# Nanobody mutations at a bacterial NYN domain

This site on a bacterial NYN domain-containing protein poses a mixed chemical problem. Charged side chains and exposed backbone sit beside greasy leucine and methionine, so a binder must cover nonpolar surface without stranding polar groups. All structures and binding outcomes here come from computation, not experiment.

Target: MKTHIYVDGFNLYYRAVKGTKYKWLDLNALCQKLLPKARIERLNYYTARVAARPNDPGQPTRQDTYFRALRTIPHLRIIEGNFISKPARLPLSDNLNKIVSVLRTEEKGSDVNLASHLVHDGHMGEYEQAIVITNDSDLAEPIRIVRDELRLNVGILCPSKYLNPQLKAVITFAKPIRAGVIQASQFPETLLDAVGQFHKPTEWR

Starting nanobody: QVQLVESGGALVQPGGSLRLSCAASGFSVSEATLRWYRQAPGKEREWVAGMLYVRGKPSYEDSVKGRFTISRDDARNTVYLQMNSLKPEDTAVYYCNVLLKGNYWGQGTQVTVSS

Here is the predicted structure of the unmutated complex.
């Protein structure tokens, strides 16, 4: 079946990759191992640019290097939302009567981009099967539309041990992304693109 | 409520032709995505052909493209798979499948291509 993959980049990272040595993940290899019969024609990676932080000033550089690796996959597209930082007045968790001002940073747009592309592409008949890599229940309604209104196959590759029941209710199938397949789906330490040679970040070793 | 009954499986010689039928009840074939799958002994079930509800165009697995044709008859509420130029590797149980708000499967019909 003609297959499009829609990757919720931060959901995958935080649920399956953060805190591991396996951040140099080849998403195409991962998806082909989990879906050996699928004809994967598009791989959409939904994310946003991170900013340098005082306790991790190199994070944007490592992200840039990873995006460079992802771009070696010919049918992969990176779709970026934005981070938005706003002042907020929030109570302290241990004293709800004490309100402080904090700078709150939130990612905006990547879930909307994923949902919009998933439904639009399905309505246009661009895929026979959609695969969403997420465990975010906020995506349940766009997934329901693909299955119930467009009558297309829609599966989840779940980056968590347990699939959210709201997502389970609206999909055709699910497969877990287990640690072993992540370990087996790493890019080579050294890659080559049109610009030249580059390497896995030393912090990810 | 939703039922699918395949028929037309047989033993045929290499190069022969066969038409499979899938009689549907409990829904209209015009309201669903229609598919054929097959399963050879010791292998996983694989998609063979489909007809999308959206945009209606048929599609085929590369190994059967140009040899197999999916079609439907809305008046008879039936899905067909016309199989031409049959090869020994086409030997399998063939399953009708529909996607409505869930997957529904028929019982399967055996196709054997042997000299």
């Amino acid at each position: 079946m003609k297959t499009h993959i829609y990757v919720d980049g931060f959901n995958l990272y935080y649920r399956a990759v953060k805190g591991t040595k396996y951040k140099w993940l080849d998403l195409n290899a991962l998806c082909q191992k989990l879906l050996p019969k699928a004809r994967i024609e598009r791989l959409n990676y939904y994310t946003a640019r991170v900013a340098a932080r005082p306790n991790d000033p190199g994070q944007p550089t490592r992200q840039d290097t990873y995006f460079r690796a992802l771009r070696t996959i010919p049918h992969l597209r990176i779709i970026e939302g934005n981070f938005i930082s706003k002042p907020a007045r929030l109570p302290l968790s241990d004293n709800l009567n004490k309100i402080v001002s904090v700078l709150r940073t939130e990612e905006k747009g990547s879930d909307v981009n994923l949902a919009s592309h998933l439904v639009h592409d399905g309505h246009m008949g661009e895929y026979e099967q959609a695969i969403v890599i997420t465990n975010d229940s906020d995506l349940a309604e766009p997934i329901r539309i693909v299955r119930d209104e467009l009558r297309l196959n829609v599966g989840i590759l779940c980056p968590s041990k347990y699939l959210n029941p709201q997502l389970k209710a609206v999909i055709t199938f699910a497969k877990p992304i287990r640690a072993g397949v992540i370990q087996a789906s790493q890019f080579p330490e050294t890659l080559l693109d049109a610009v030249g040679q580059f390497h896995k970040p030393t912090e990810w070793r | 409520q939703v039922q699918l009954v395949e028929s037309g499986g047989a033993l045929v010689q290499p190069g022969g032709s066969l038409r499979l039928s899938c009689a549907a009840s409990g829904f209209s074939v015009s309201e669903a995505t229609l598919r054929w799958y097959r399963q050879a002994p010791g292998k996983e079930r694989e998609w063979v052909a489909g007809m999308l509800y959206v945009r209606g165009k048929p599609s085929y697995e590369d190994s059967v493209k140009g040899r197999f044709t999916i079609s439907r008859d809305d008046a008879r509420n039936t899905v067909y798979l016309q199989m031409n130029s049959l090869k020994p590797e086409d030997t399998a149980v063939y399953y009708c499948n529909v996607l409505l708000k869930g997957n529904y499967w028929g019982q399967g019909t055996q196709v054997t291509v042997s000299s």

Numbering is sequential along each chain, not by an antibody scheme. Mutations are always in the binder, and each variant is built on and compared with the incumbent, the best design so far.

## V54->H and R55->H

In CDR2, V54 rests on target L150 and R55 on target M124, both helical residues. In this model, the two histidines appear to leave the binder far worse at binding. No reliable pose emerges. Rigid, polar rings may substitute poorly for compact valine or flexible arginine.

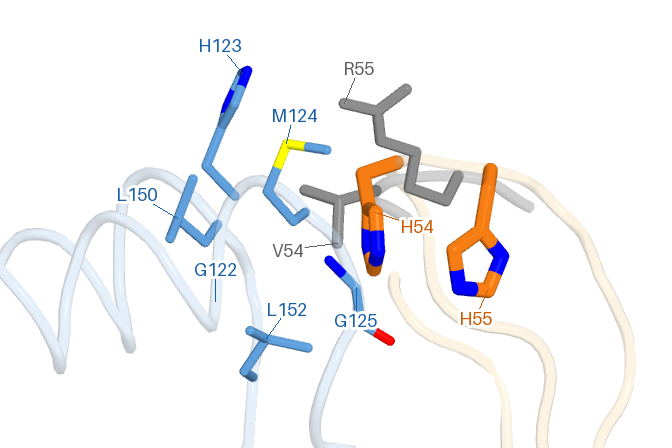
V54->H and R55->H laid onto the earlier pose near target M124 and L150, with old side chains gray, new ones orange and target residues blue. Each close-up shows one of several predicted models, with close polar atoms joined by dashes; some don't hold up in repeat predictions, and the text doesn't count them.

## T33->S and L52->Q

T33 in CDR1 lies against target R151 and hydrogen-bonds to its backbone; L52 in CDR2 touches target E128 and L152. Predicted binding resembles the incumbent's, and neither mutation is kept. S33 retains a hydroxyl and both contacts. Q52 bonds to target Y127's backbone and still touches L152, while binder V54 gains target H123. Gains and losses may balance.

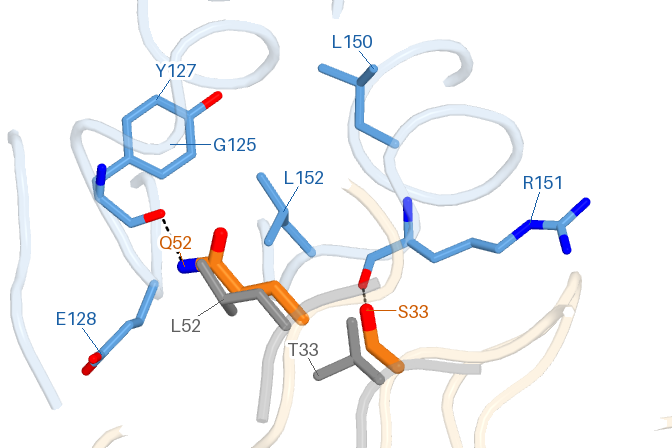
T33->S and L52->Q beside target Y127, E128, R151 and L152.

## Y53->W and K101->L

Y53 in CDR2 leans on target R151, and K101 in CDR3 on target D148. With both mutations installed, the binder is expected to be far inferior. Its placement becomes uncertain. Tryptophan may be too bulky, or removing positive charge beside an aspartate may be costly.

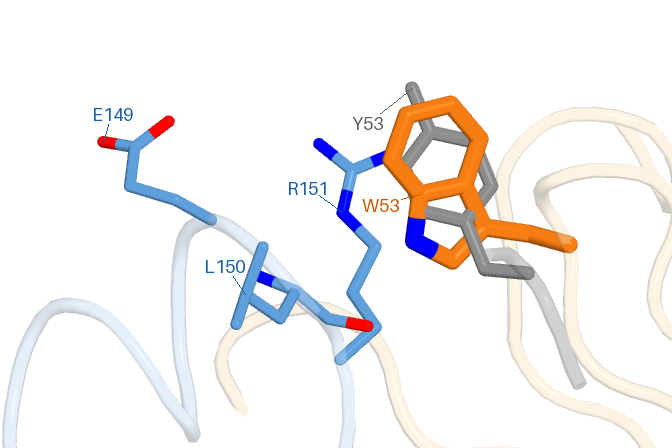
Y53->W laid onto the earlier pose by target E149, L150 and R151.

## L99->M and N103->E

In CDR3, L99 contacts target R151 and L152, while N103 grazes target T172. Computed binding increases, and this variant becomes the incumbent. M99 holds R151, E103 brushes N153 and T172, and binder residues 52 and 99 both lose L152. These contacts do not explain the gain, which could come from either mutation.

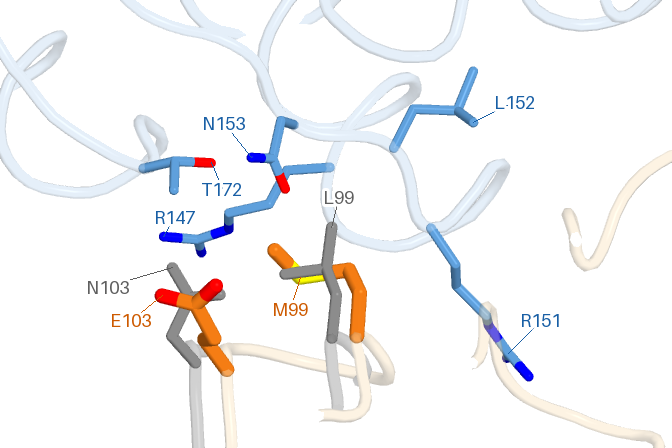
L99->M and N103->E near target R151, L152, N153 and T172.

## E31->W and L52->E

E31 in CDR1 hydrogen-bonds through its backbone to target R151; L52 now rests on target G125 and E128. Once these mutations are made, the modelled interaction is severely undermined, with no dependable pose. E52 would bring like charge up to E128, and W31 removes an acid near R151; either could hurt.

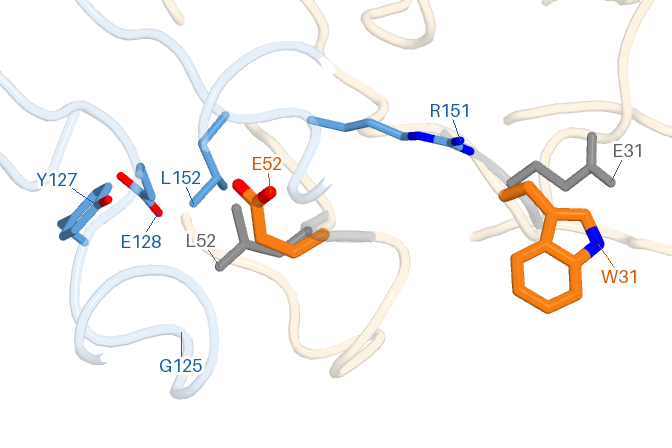
E31->W and L52->E laid onto the earlier pose near target G125, E128 and R151.

## Y53->L and R55->N

Y53 covers part of target R151, while R55 lies on target M124 and bonds to its backbone. For this variant, predicted affinity declines sharply. The model cannot place it confidently. Leucine lacks a flat face to offer the arginine, and asparagine may fall short of M124.

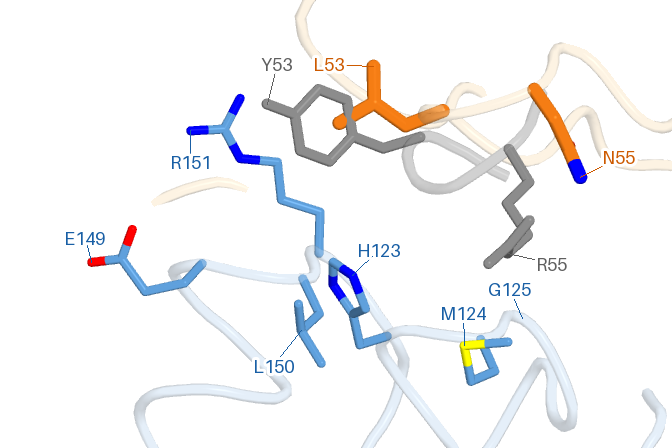
Y53->L and R55->N laid onto the earlier pose near target M124 and R151.

## Y53->F and G102->D

Y53 sits against target R151; G102 in CDR3 has no consistent target contact. In this model, the pair appears to weaken binding greatly, leaving no settled pose. The contacts offer little explanation, since the ring remains. The tyrosine hydroxyl may matter, or CDR3 may need glycine's flexibility.

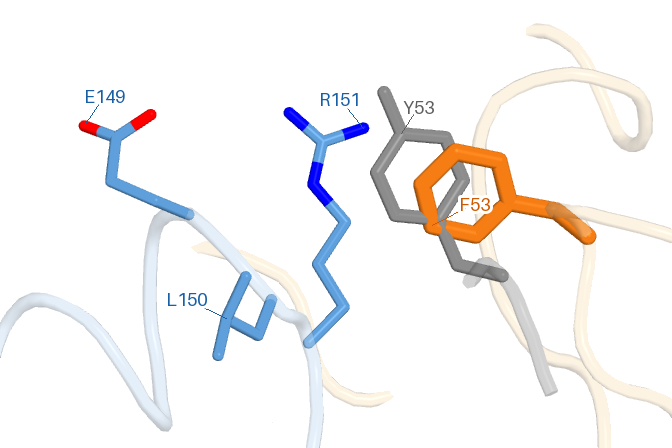
Y53->F laid onto the earlier pose beside target E149, L150 and R151.

## L52->Q and L100->G

L52 touches target G125 and E128, and L100 in CDR3 presses on target R151. Predicted binding surpasses the incumbent's, so both mutations carry forward alongside M99 and E103.

Q52 hydrogen-bonds to Y127's backbone and to E128, and nestles against E128 and L152. G100 only skims R147 and R151, and binder V54 picks up target H123. A neutral amide plausibly suits this polar loop, while glycine may relieve crowding. Glutamine gave no net gain when paired with S33, so it cannot take sole credit.

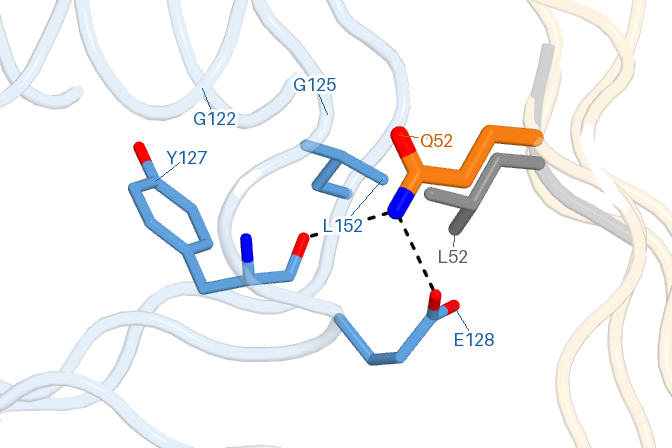
L52->Q among target G125, Y127, E128 and L152.

## T33->V and M99->S

T33 bonds to the backbone of target R151, and M99 lies against the same residue. With valine and serine installed, the binder is expected to prove much poorer. No trustworthy pose results. Valine lacks the hydroxyl that threonine and serine share at 33, while serine at 99 gives up nonpolar bulk.

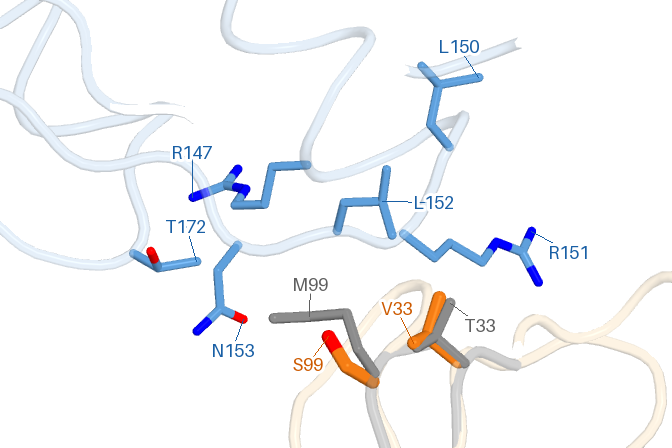
T33->V and M99->S laid onto the earlier pose around target R151 and L152.

## A32->R and R55->G

A32 in CDR1 just reaches target R151; R55 rests on target M124 and now bonds to H123's backbone. Computed binding shows a large decrease, and the pose is unresolved. R32 could repel R151, and glycine removes the whole side chain that meets the helix.

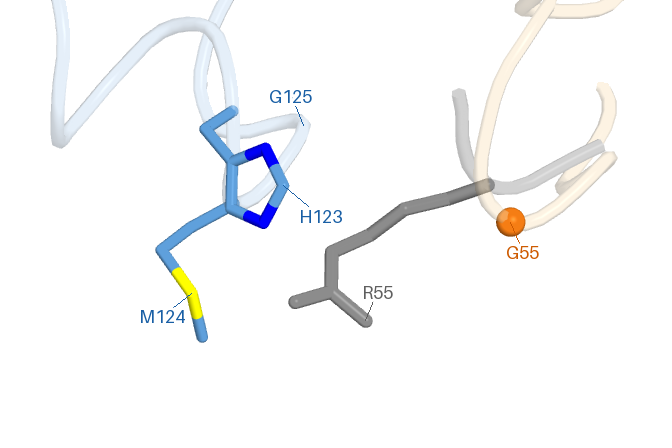
R55->G laid onto the earlier pose by target H123, M124 and G125.

## Q52->F and G100->L

Q52 bonds to target Y127 and E128 and touches L152; G100 lightly meets target R147 and R151. After both mutations, the modelled interaction is badly weakened, with no credible pose. Earlier designs accommodate L100, so suspicion falls mainly on phenylalanine, which is bulky and cannot replace the amide's hydrogen bonds.

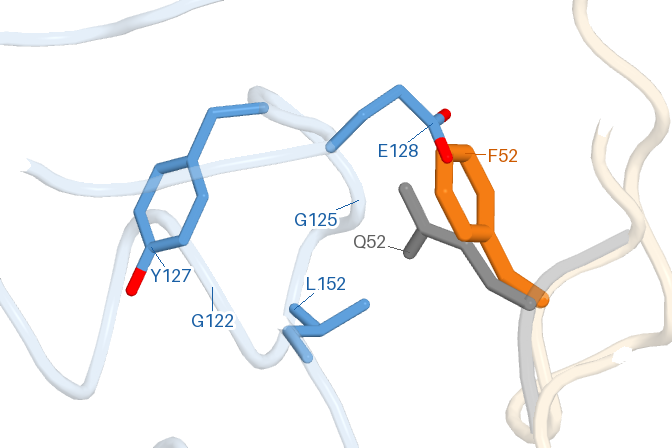
Q52->F laid onto the earlier pose near target Y127, E128 and L152.

## M99->G and G100->A

M99 lies along target R151, and G100 skims target R147 and R151. Predicted affinity falls steeply for this variant, and its position on the target is unclear. As with S99, lost cover over R151 is a plausible cause, though alanine may also restrict the loop.

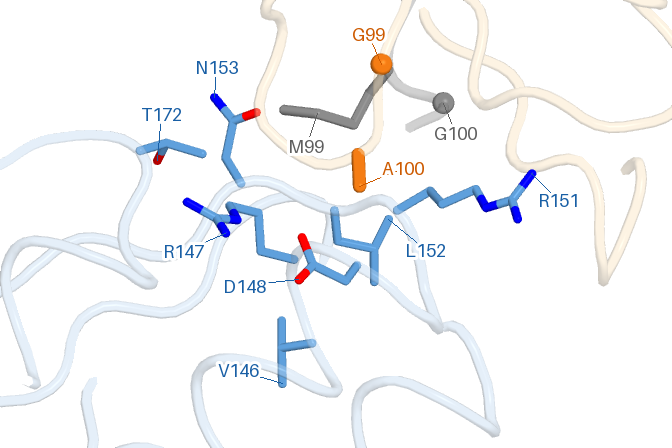
M99->G and G100->A laid onto the earlier pose near target R147, R151 and L152.

## T33->Y and V54->W

T33 bonds to target R151's backbone, and V54 contacts target H123 and L150. In this model, the two aromatics appear to make a far weaker binder. No convincing pose is found. Both rings probably need more room than these small residues occupy.

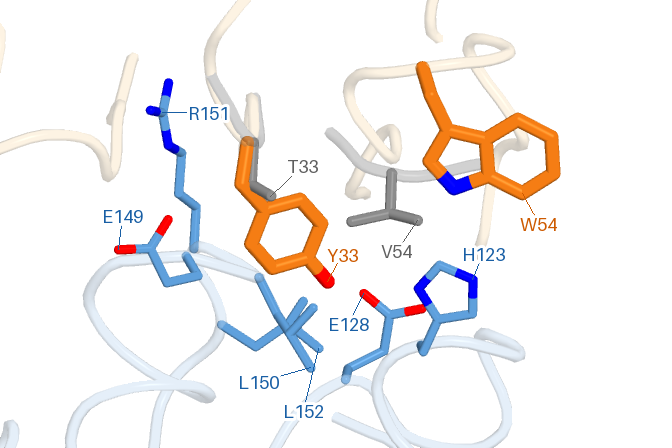
T33->Y and V54->W laid onto the earlier pose near target H123, L150 and R151.

## E31->L and R35->Y

E31's backbone bonds to target R151, and R35 in CDR1 bonds to N153 on a target strand. Predicted binding trails the incumbent's by a wide margin, without a firm pose. Tyrosine may not reproduce arginine's bond. Leucine could keep the backbone bond but, like W31, removes negative charge near R151.

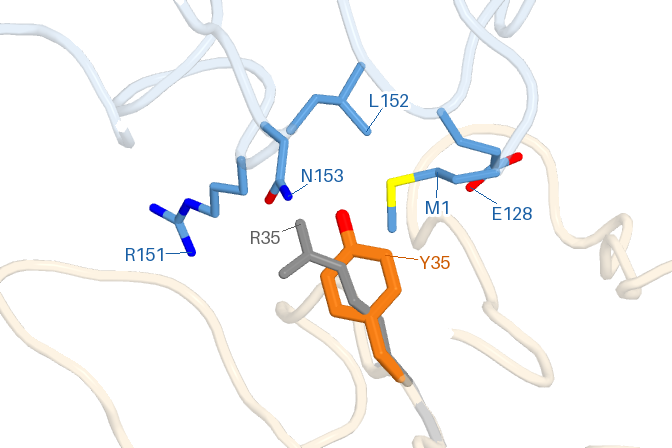
R35->Y laid onto the earlier pose near target M1, E128 and N153.

## R55->K and M99->F

R55 bonds to target H123's backbone and lies on M124; M99 contacts target R151. With lysine and phenylalanine installed, the binder is expected to be roughly equivalent, and the incumbent stays. K55 only grazes H123 and M124, but F99 spreads across R147, R151 and L152. Binder K57 also touches target G125 and bonds to its backbone. These additions may offset the looser hold at 55.

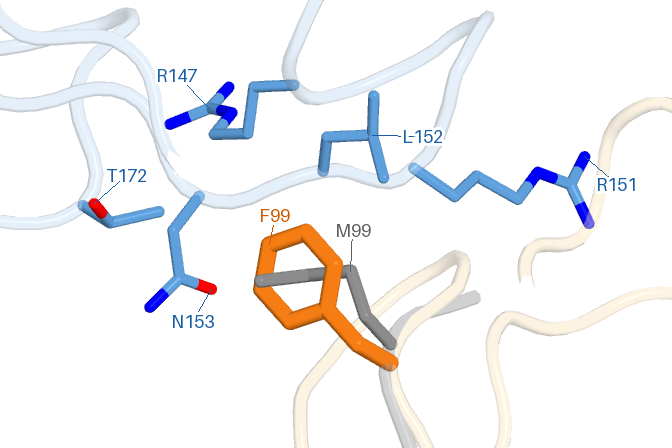
M99->F against target R147, R151 and L152.

## What the target wants from a binder

The best design carries L52->Q, L99->M, L100->G and N103->E. It is predicted to bind far better than the start, with moderate confidence in the modelled interface.

Final nanobody: QVQLVESGGALVQPGGSLRLSCAASGFSVSEATLRWYRQAPGKEREWVAGMQYVRGKPSYEDSVKGRFTISRDDARNTVYLQMNSLKPEDTAVYYCNVMGKGEYWGQGTQVTVSS

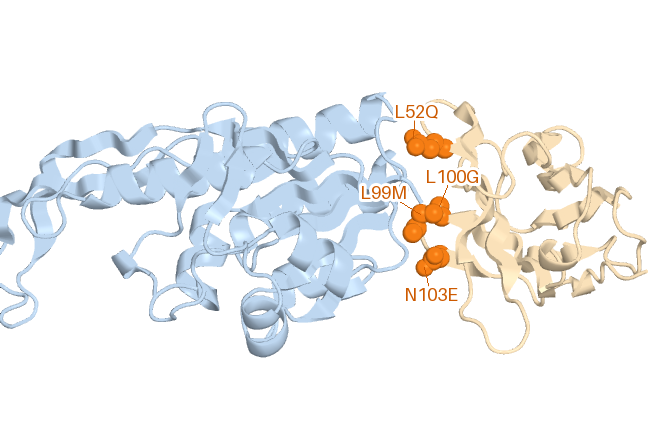
The final complex, with the target pale blue, the binder pale orange and side chains that differ from the start as orange spheres.

The predictions favor surrounding target R151 with a backbone bond from binder E31, a small hydroxyl residue at 33, tyrosine at 53 and a sizeable hydrophobe at 99. Leucine, methionine and phenylalanine all fit at 99, and the best design places G100 and E103 nearby.

They also favor neutral glutamine at 52 for target Y127 and E128, compact valine at 54 for H123 and L150, a long basic side chain at 55 by M124, and arginine at 35 for N153. Binder S59 adds a bond to E128. In the unmutated framework, Y37 and W47 cover target M1, while E44 and D62 form salt bridges with target K37 and R39.

The predictions disfavor large rings at 33, 52 and 54, small residues at 55 and 99, replacing E31 or Y53, and like charges beside target E128 or R151. Every variant changes two residues, so these position-by-position preferences remain inferences.